Mutating a nanobody against a bacterial Fido domain-containing protein

The target, a bacterial Fido domain-containing protein: MSPKFLSLDDILFIHGEEIITAGGEPNIRDMEGIKACIESPKTTFDGVYLLDLYGMAAAYVSCFVFRHPFIDGNKRTALASCLTFLYLNGFEVNEEHEEELADLVVDLVTKKIDTDFLSDFLRTRSSPIS

The starting nanobody, numbered sequentially along its chain: QVQLVETGGGLVQAGGSLRLSCAASGRTFSTLVIAWFRQAPGTEREFVALILSPSLTDYADSVKGRFVISRDNDKNMAYLQMNSLKSEDTAIYYCGAIRSARLIIRLYHGNADYWGQGTQVTVSS

The two are predicted to dock like this:
């Protein structure tokens, strides 16, 4: 029942893919920021996770976009990490909703929405992988 | 741009082991998500296993605990160690790849951007 979380190596792999594919500076601005982002979905109270699976996915996004630990590719890494986390845990967001999700990541950066809105979107637009 | 070649298939008795290899040519092997698929006669190609980073792997339920996927980025190789083989594992096995983790869902649905030619695995009773 415990979620499969992304490790540091997983995040760096995902970031590297996004830089290779869409360009940008590969260097890391703040390694401690990346480590903080890896831990942010795992927040517990009294030994129980505070976030459900979709809240955890949204927490990756919020952390990468607001802490901005990479020189480039923070939004792209946020989106890819969110989707990868859901896939590893048996859920998918339909491709038709991926474009909308990318727009919501931008809206989160510009504070048109908050993390809870993103979490609710993921919860309602995700389905089990067949 | 990316070429994949499988080797290591063959005939093996039930309960035995085989190790498949996927050799890749191309400059960006280390950023590919690699997966193995299989197709038995009269069936659709199905997902077997994927590897993103050395620590991030996933498996179809039918092979979990028996098969192990790994990769060696220095050699541009991926591997599938198949243990405790059963007759229902008989199939043509394919190596496939995608360039972005966002596309992992395609792998679960039996699709990839790059494909090898396949290697036959036959498990006799």
């Amino acid at each position: 029942m415990s979620p499969k979380f992304l490790s540091l190596d997983d995040i760096l792999f995902i970031h590297g893919e996004e830089i290779i594919t869409a360009g940008g500076e590969p260097n890391i601005r703040d390694m401690e920021g990346i480590k903080a982002c890896i831990e942010s979905p795992k927040t517990t109270f009294d030994g129980v996770y505070l976030l459900d699976l979709y809240g955890m996915a949204a927490a990756y996004v919020s952390c990468f976009v607001f802490r901005h630990p990479f020189i480039d590719g923070n939004k792209r890494t946020a989106l890819a990490s969110c989707l990868t986390f859901l896939y590893l845990n048996g859920f998918e967001v339909n491709e038709e909703h991926e474009e909308e999700l990318a727009d919501l990541v931008v809206d989160l950066v510009t504070k048109k929405i908050d993390t809870d809105f993103l979490s609710d979107f993921l919860r309602t637009r995700s389905s089990p992988i067949s | 741009q990316v070429q994949l070649v499988e080797t290591g298939g063959g005939l093996v008795q039930a309960g035995g082991s085989l190790r498949l290899s996927c050799a890749a040519s191309g400059r960006t092997f280390s950023t590919l998500v690699i997966a193995w698929f299989r197709q038995a006669p009269g069936t659709e190609r199905e997902f077997v296993a994927l590897i993103l980073s050395p620590s991030l792997t996933d498996y179809a339920d039918s092979v979990k605990g028996r098969f192990v996927i790994s990769r060696d980025n220095d050699k541009n190789m991926a591997y599938l160690q198949m243990n405790s083989l059963k007759s229902e594992d008989t199939a043509i096995y394919y190596c496939g790849a995608i360039r972005s983790a966002r596309l992992i869902i395609r792998l679960y649905h039996g699709n990839a951007d790059y494909w090898g030619q396949g290697t036959q695995v036959t498990v006799s009773s």

The structures and binding effects described here, however plausible, are computed predictions rather than measurements.

The first mutant is L52->M, in the binder's CDR2, where leucine rests against the target's F13. It outperforms the starting design in silico and becomes the incumbent. Methionine keeps F13 and also reaches the target's D10 and I14, while the binder's S53 and R99 pick up target D9 and T21, respectively. The longer, flexible side chain probably covers this largely hydrophobic patch more fully.

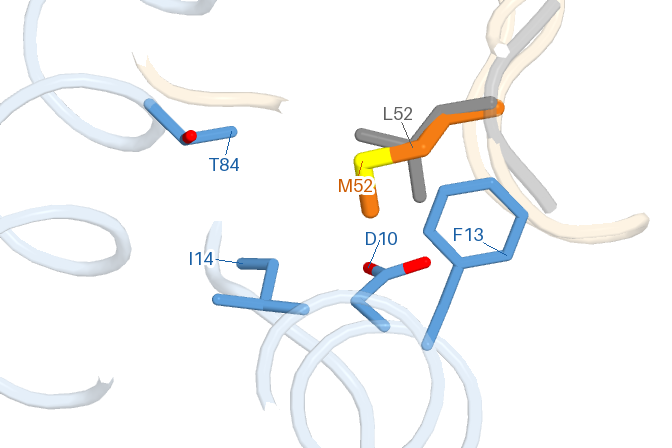
L52->M, with the old side chain in gray, the new one in orange, and target residues D10, F13, I14 and T84 in blue. These views use one predicted model apiece and draw its polar contacts as dashes; the text counts only contacts that most of the models share.

S100->Y replaces a CDR3 serine that only grazes the target's E17 and E18. By the model, this mutant is far less likely to bind than the incumbent. Tyrosine does reach the target's T21, but its ring may be too bulky to sit comfortably beside the glutamates.

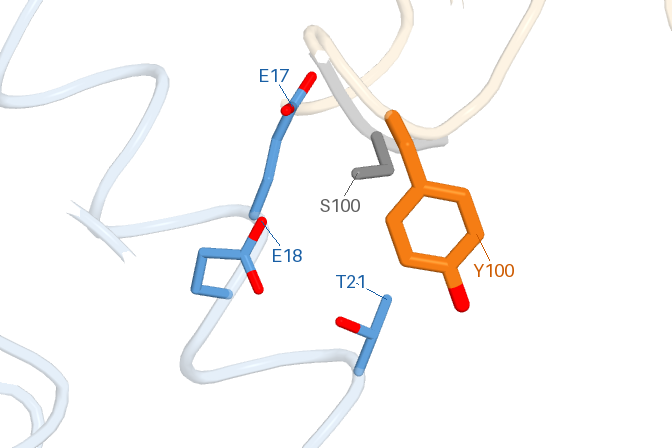
S100->Y, with target residues E17, E18 and T21.

Further along CDR3, I105->L alters a residue lying against the target's Y87, E92 and I129. The mutant underperforms in silico. Leucine keeps Y87 and E92 but loses I129. The two side chains are isomers, so shape is the likely cause: isoleucine branches at the beta carbon, closer to the backbone.

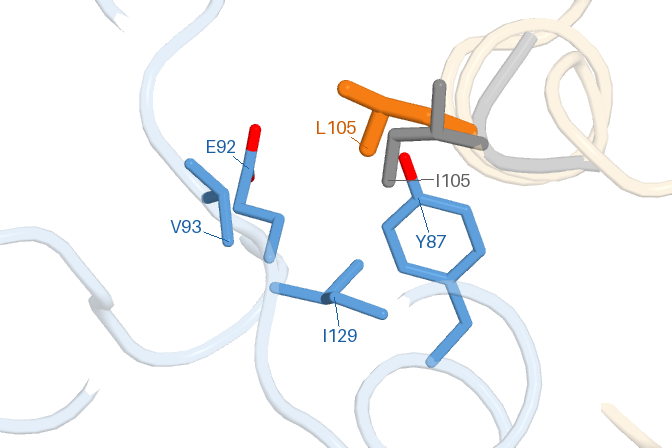
I105->L, with target residues Y87, E92, V93 and I129.

L56->M + R102->S changes both CDR2 and CDR3. The binder's L56 touches target D10 and L88, while R102 lies along target L79, A80 and L83 and makes a backbone hydrogen bond to Y87. Together, the mutations underperform badly in silico. Methionine keeps leucine's partners, but serine only brushes the target, and the binder's S55 loses its hydrogen bond to target D10. Losing arginine's long packing surface is a plausible cause, though the two effects cannot be separated.

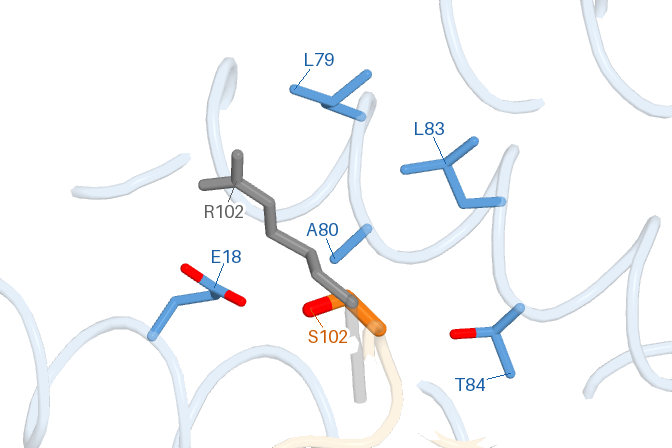
R102->S, with target residues E18, L79, A80, L83 and T84.

In CDR2, S53->T changes a serine that sits against the target's D9, D10 and F13 and hydrogen-bonds to D10. The model finds this mutant more likely to bind, making it the incumbent. Its contacts are the same, so they do not explain the gain. Threonine retains a hydroxyl, and its extra methyl may tighten the fit or steady the loop.

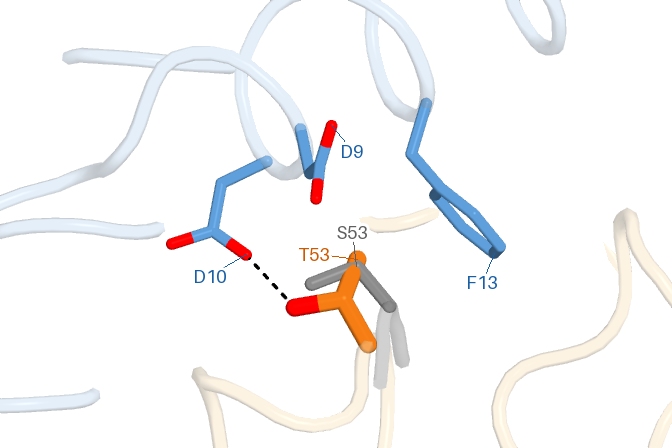
S53->T, with target residues D9, D10 and F13.

I104->L swaps a CDR3 isoleucine that leans on the target's Y87. In silico it is about level with the incumbent, which stays. Leucine holds Y87 and adds the target's T84, suggesting that either hydrophobic shape serves in this setting.

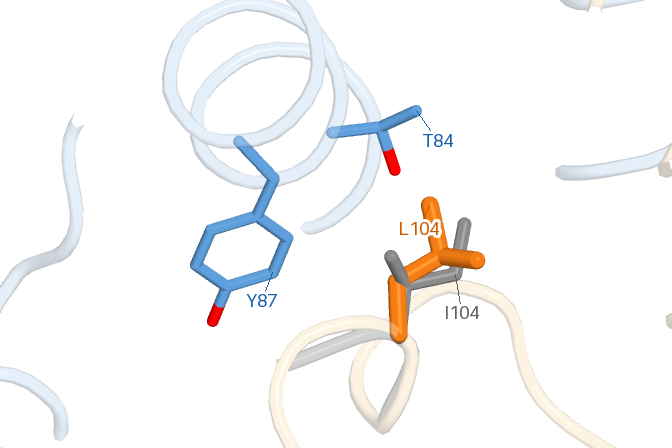
I104->L, with target residues T84 and Y87.

T53->K returns to the binder threonine that hydrogen-bonds to target D10 and touches D9 and F13. This mutant is much less likely to bind, by the model. No reliable pose emerges, so its contacts cannot be read. A positive charge looks attractive beside two aspartates, but lysine is probably too long for a site that accommodates serine and threonine.

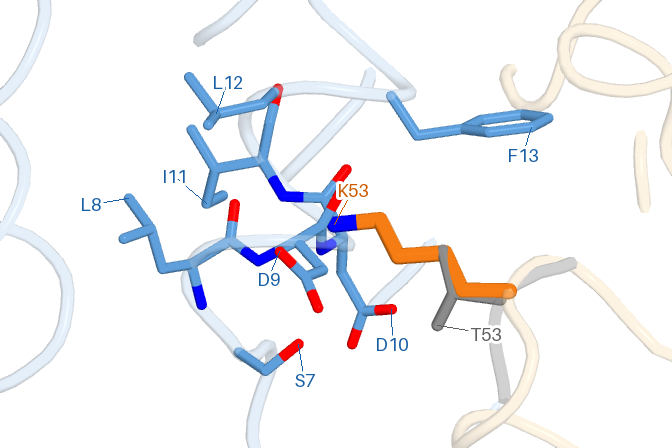
T53->K, laid onto the earlier design's pose, with target residues S7 through F13.

R106->Y replaces a CDR3 arginine that has no lasting contact with the target. Predicted binding is essentially unchanged, and the mutation is not kept. Tyrosine finds no steady partner either, which may be why so large a chemical change matters so little.

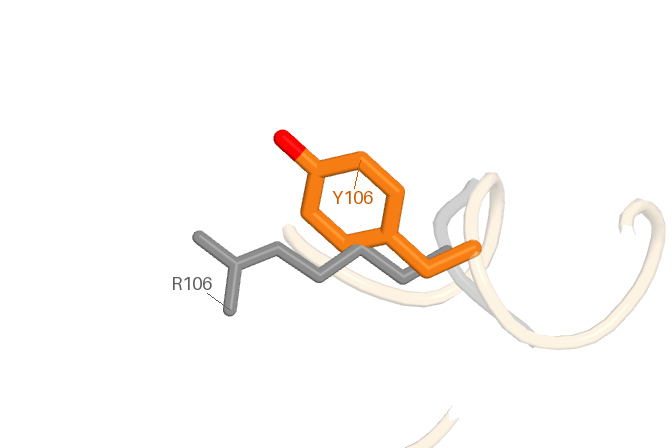
R106->Y, with no target residue near enough to draw.

T31->F + S100->R alters a CDR1 threonine touching the target's I20 and the CDR3 serine that skims target E17 and E18. The pair underperforms the incumbent by a wide margin in silico. Phenylalanine makes no steady contact. The binder's R100 and R102 form salt bridges with target E98, while its A101 loses a backbone hydrogen bond to target E17, suggesting a shifted pose. Bulk at position 100 may again be the trouble, but F31 could share the blame.

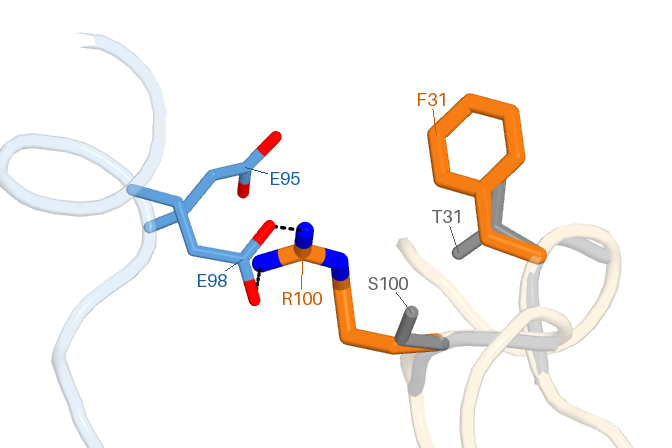
T31->F + S100->R, with the old binder laid onto the new pose and target residues E95 and E98 shown.

L56->H changes the CDR2 leucine lying against the target's D10 and L88. By the model, binding becomes far less likely. Histidine keeps both contacts and adds hydrogen bonds to target D10 and the backbone of target F5. However, the binder's S55 loses its bond to D10, and M52 trades target I14 for T84. The polar ring seems to disturb its neighbors at a cost the new bonds do not repay.

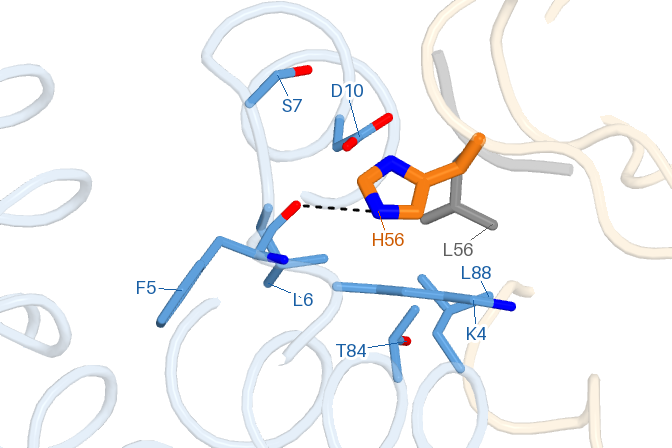
L56->H, with nearby target residues including F5, D10 and L88.

I104->T revisits the binder isoleucine resting on target Y87. In silico, the mutant underperforms sharply. Threonine has no steady contact with the target. Since leucine is tolerated here, the aromatic ring probably needs a larger, nonpolar partner.

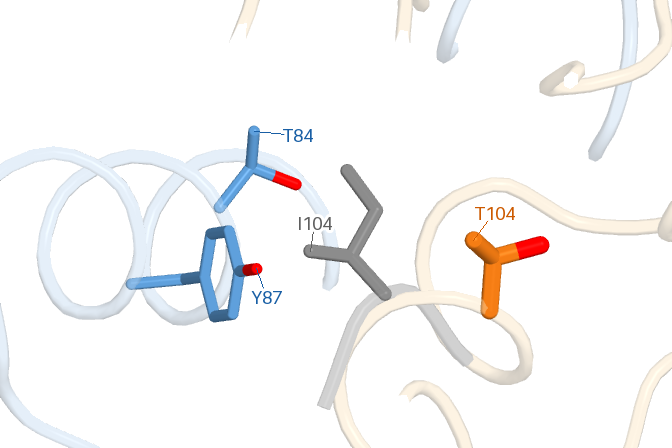
I104->T, with target residues T84 and Y87.

T57->R changes a CDR2 threonine that scarcely reaches the target's L88. The mutant is about as likely to bind as the incumbent, by the model, and is set aside. Arginine has no lasting partner, so this position appears peripheral. Elsewhere, the binder's R102 gains a salt bridge to target E18, without evident benefit.

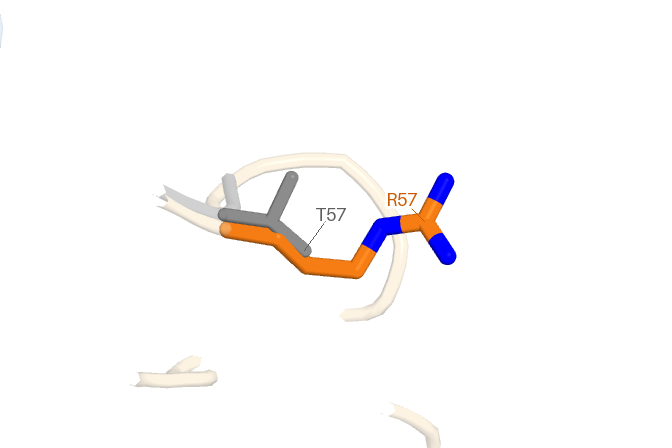
T57->R, with no target residue within drawing range.

L56->V shortens the binder leucine that spans target D10 and L88. This mutant underperforms in silico. Valine reaches only L88, and despite some gains elsewhere, the binder's S55 loses its hydrogen bond to target S7 and I105 loses target I129. Every replacement tried at 56 coincides with a lost S55 bond, so leucine may help hold that neighbor in place.

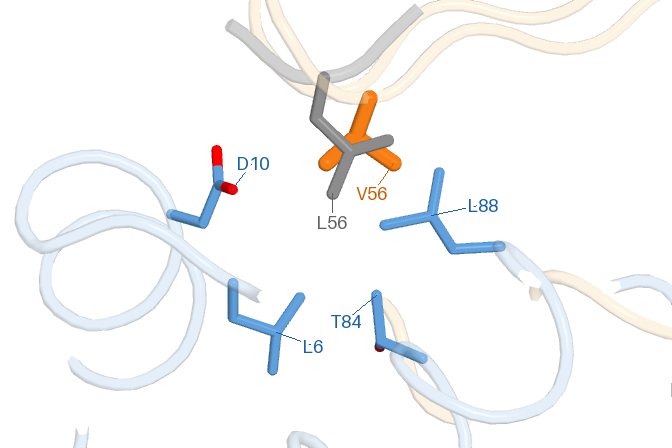
L56->V, with target residues L6, D10, T84 and L88.

I105->V + Y108->I changes two CDR3 residues. In the incumbent, I105 touches the target's Y87, E92 and I129, and Y108 touches I129. The double mutant outperforms it in silico and takes its place. Valine keeps E92 and I129, while I108 settles on Y87. The binder's D58 gains a hydrogen bond to Y87 as R102 loses its own, and its T31 picks up target E17. The smaller pair may repack better around Y87, with valine preserving the beta branch that leucine lacked, but neither mutation can be credited alone.

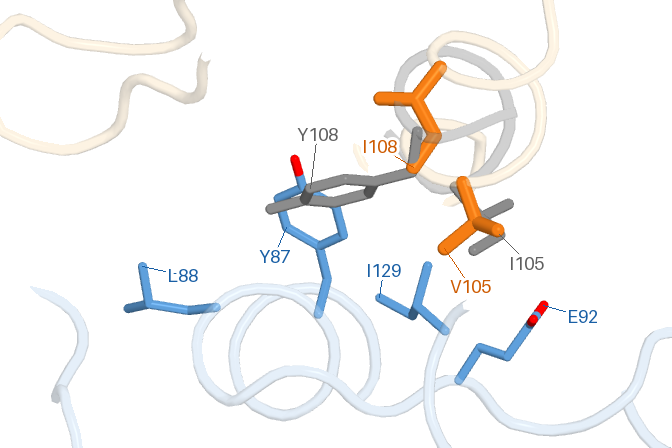
I105->V + Y108->I, with target residues Y87, L88, E92 and I129.

I104->L is now tried beside V105 and I108, with the original isoleucine still against target Y87. By the model, the mutant is more likely to bind, and it becomes the incumbent. Leucine stays on Y87, and the binder's S100 gains a backbone hydrogen bond to target E17. The same mutation made no real difference earlier, so its value seems to depend on the reshaped loop around it.

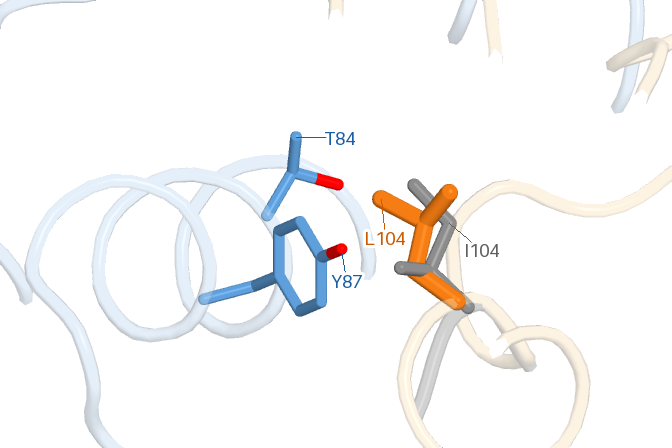
I104->L in the V105 and I108 background, with target residues T84 and Y87.

This is the best design overall. It carries L52->M + S53->T + I104->L + I105->V + Y108->I and far outperforms the starting nanobody in silico, with a confidently predicted interface.

Its sequence: QVQLVETGGGLVQAGGSLRLSCAASGRTFSTLVIAWFRQAPGTEREFVALIMTPSLTDYADSVKGRFVISRDNDKNMAYLQMNSLKSEDTAIYYCGAIRSARLLVRLIHGNADYWGQGTQVTVSS

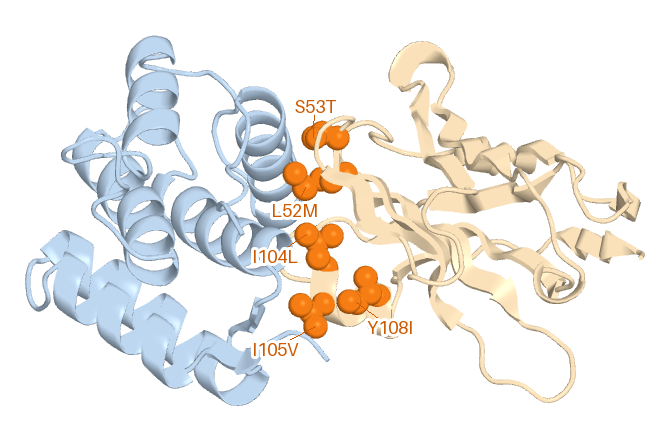
The final complex, with the target in pale blue, the binder in pale orange, and side chains that differ from the start as orange spheres.

Against this target, the predictions favor close-fitting side chains in two main regions. Around target D10, F13, I14 and L88, they favor a flexible methionine at binder position 52, a small hydroxyl-bearing threonine at 53, and leucine at 56, with S55 hydrogen-bonding to target S7 and D10. Around target Y87, E92 and I129, they favor an aliphatic cluster of binder L104, beta-branched V105 and I108, best judged as a group.

Between these regions, the predictions favor a small serine at binder position 100, whose backbone joins that of A101 in bonding to target E17. The binder's long R102 also appears worth keeping, as it lies along target L79, A80 and L83 and pairs with E18. Binder positions 57 and 106 tolerate the swaps tried, although R106 does pair with target E95 in the final model.

The predictions argue against lysine at binder position 53, histidine or valine at 56, bulk at 100, a small polar residue at 104, and leucine at 105. New hydrogen bonds and salt bridges are not enough to improve predicted binding when existing contacts are lost to make them.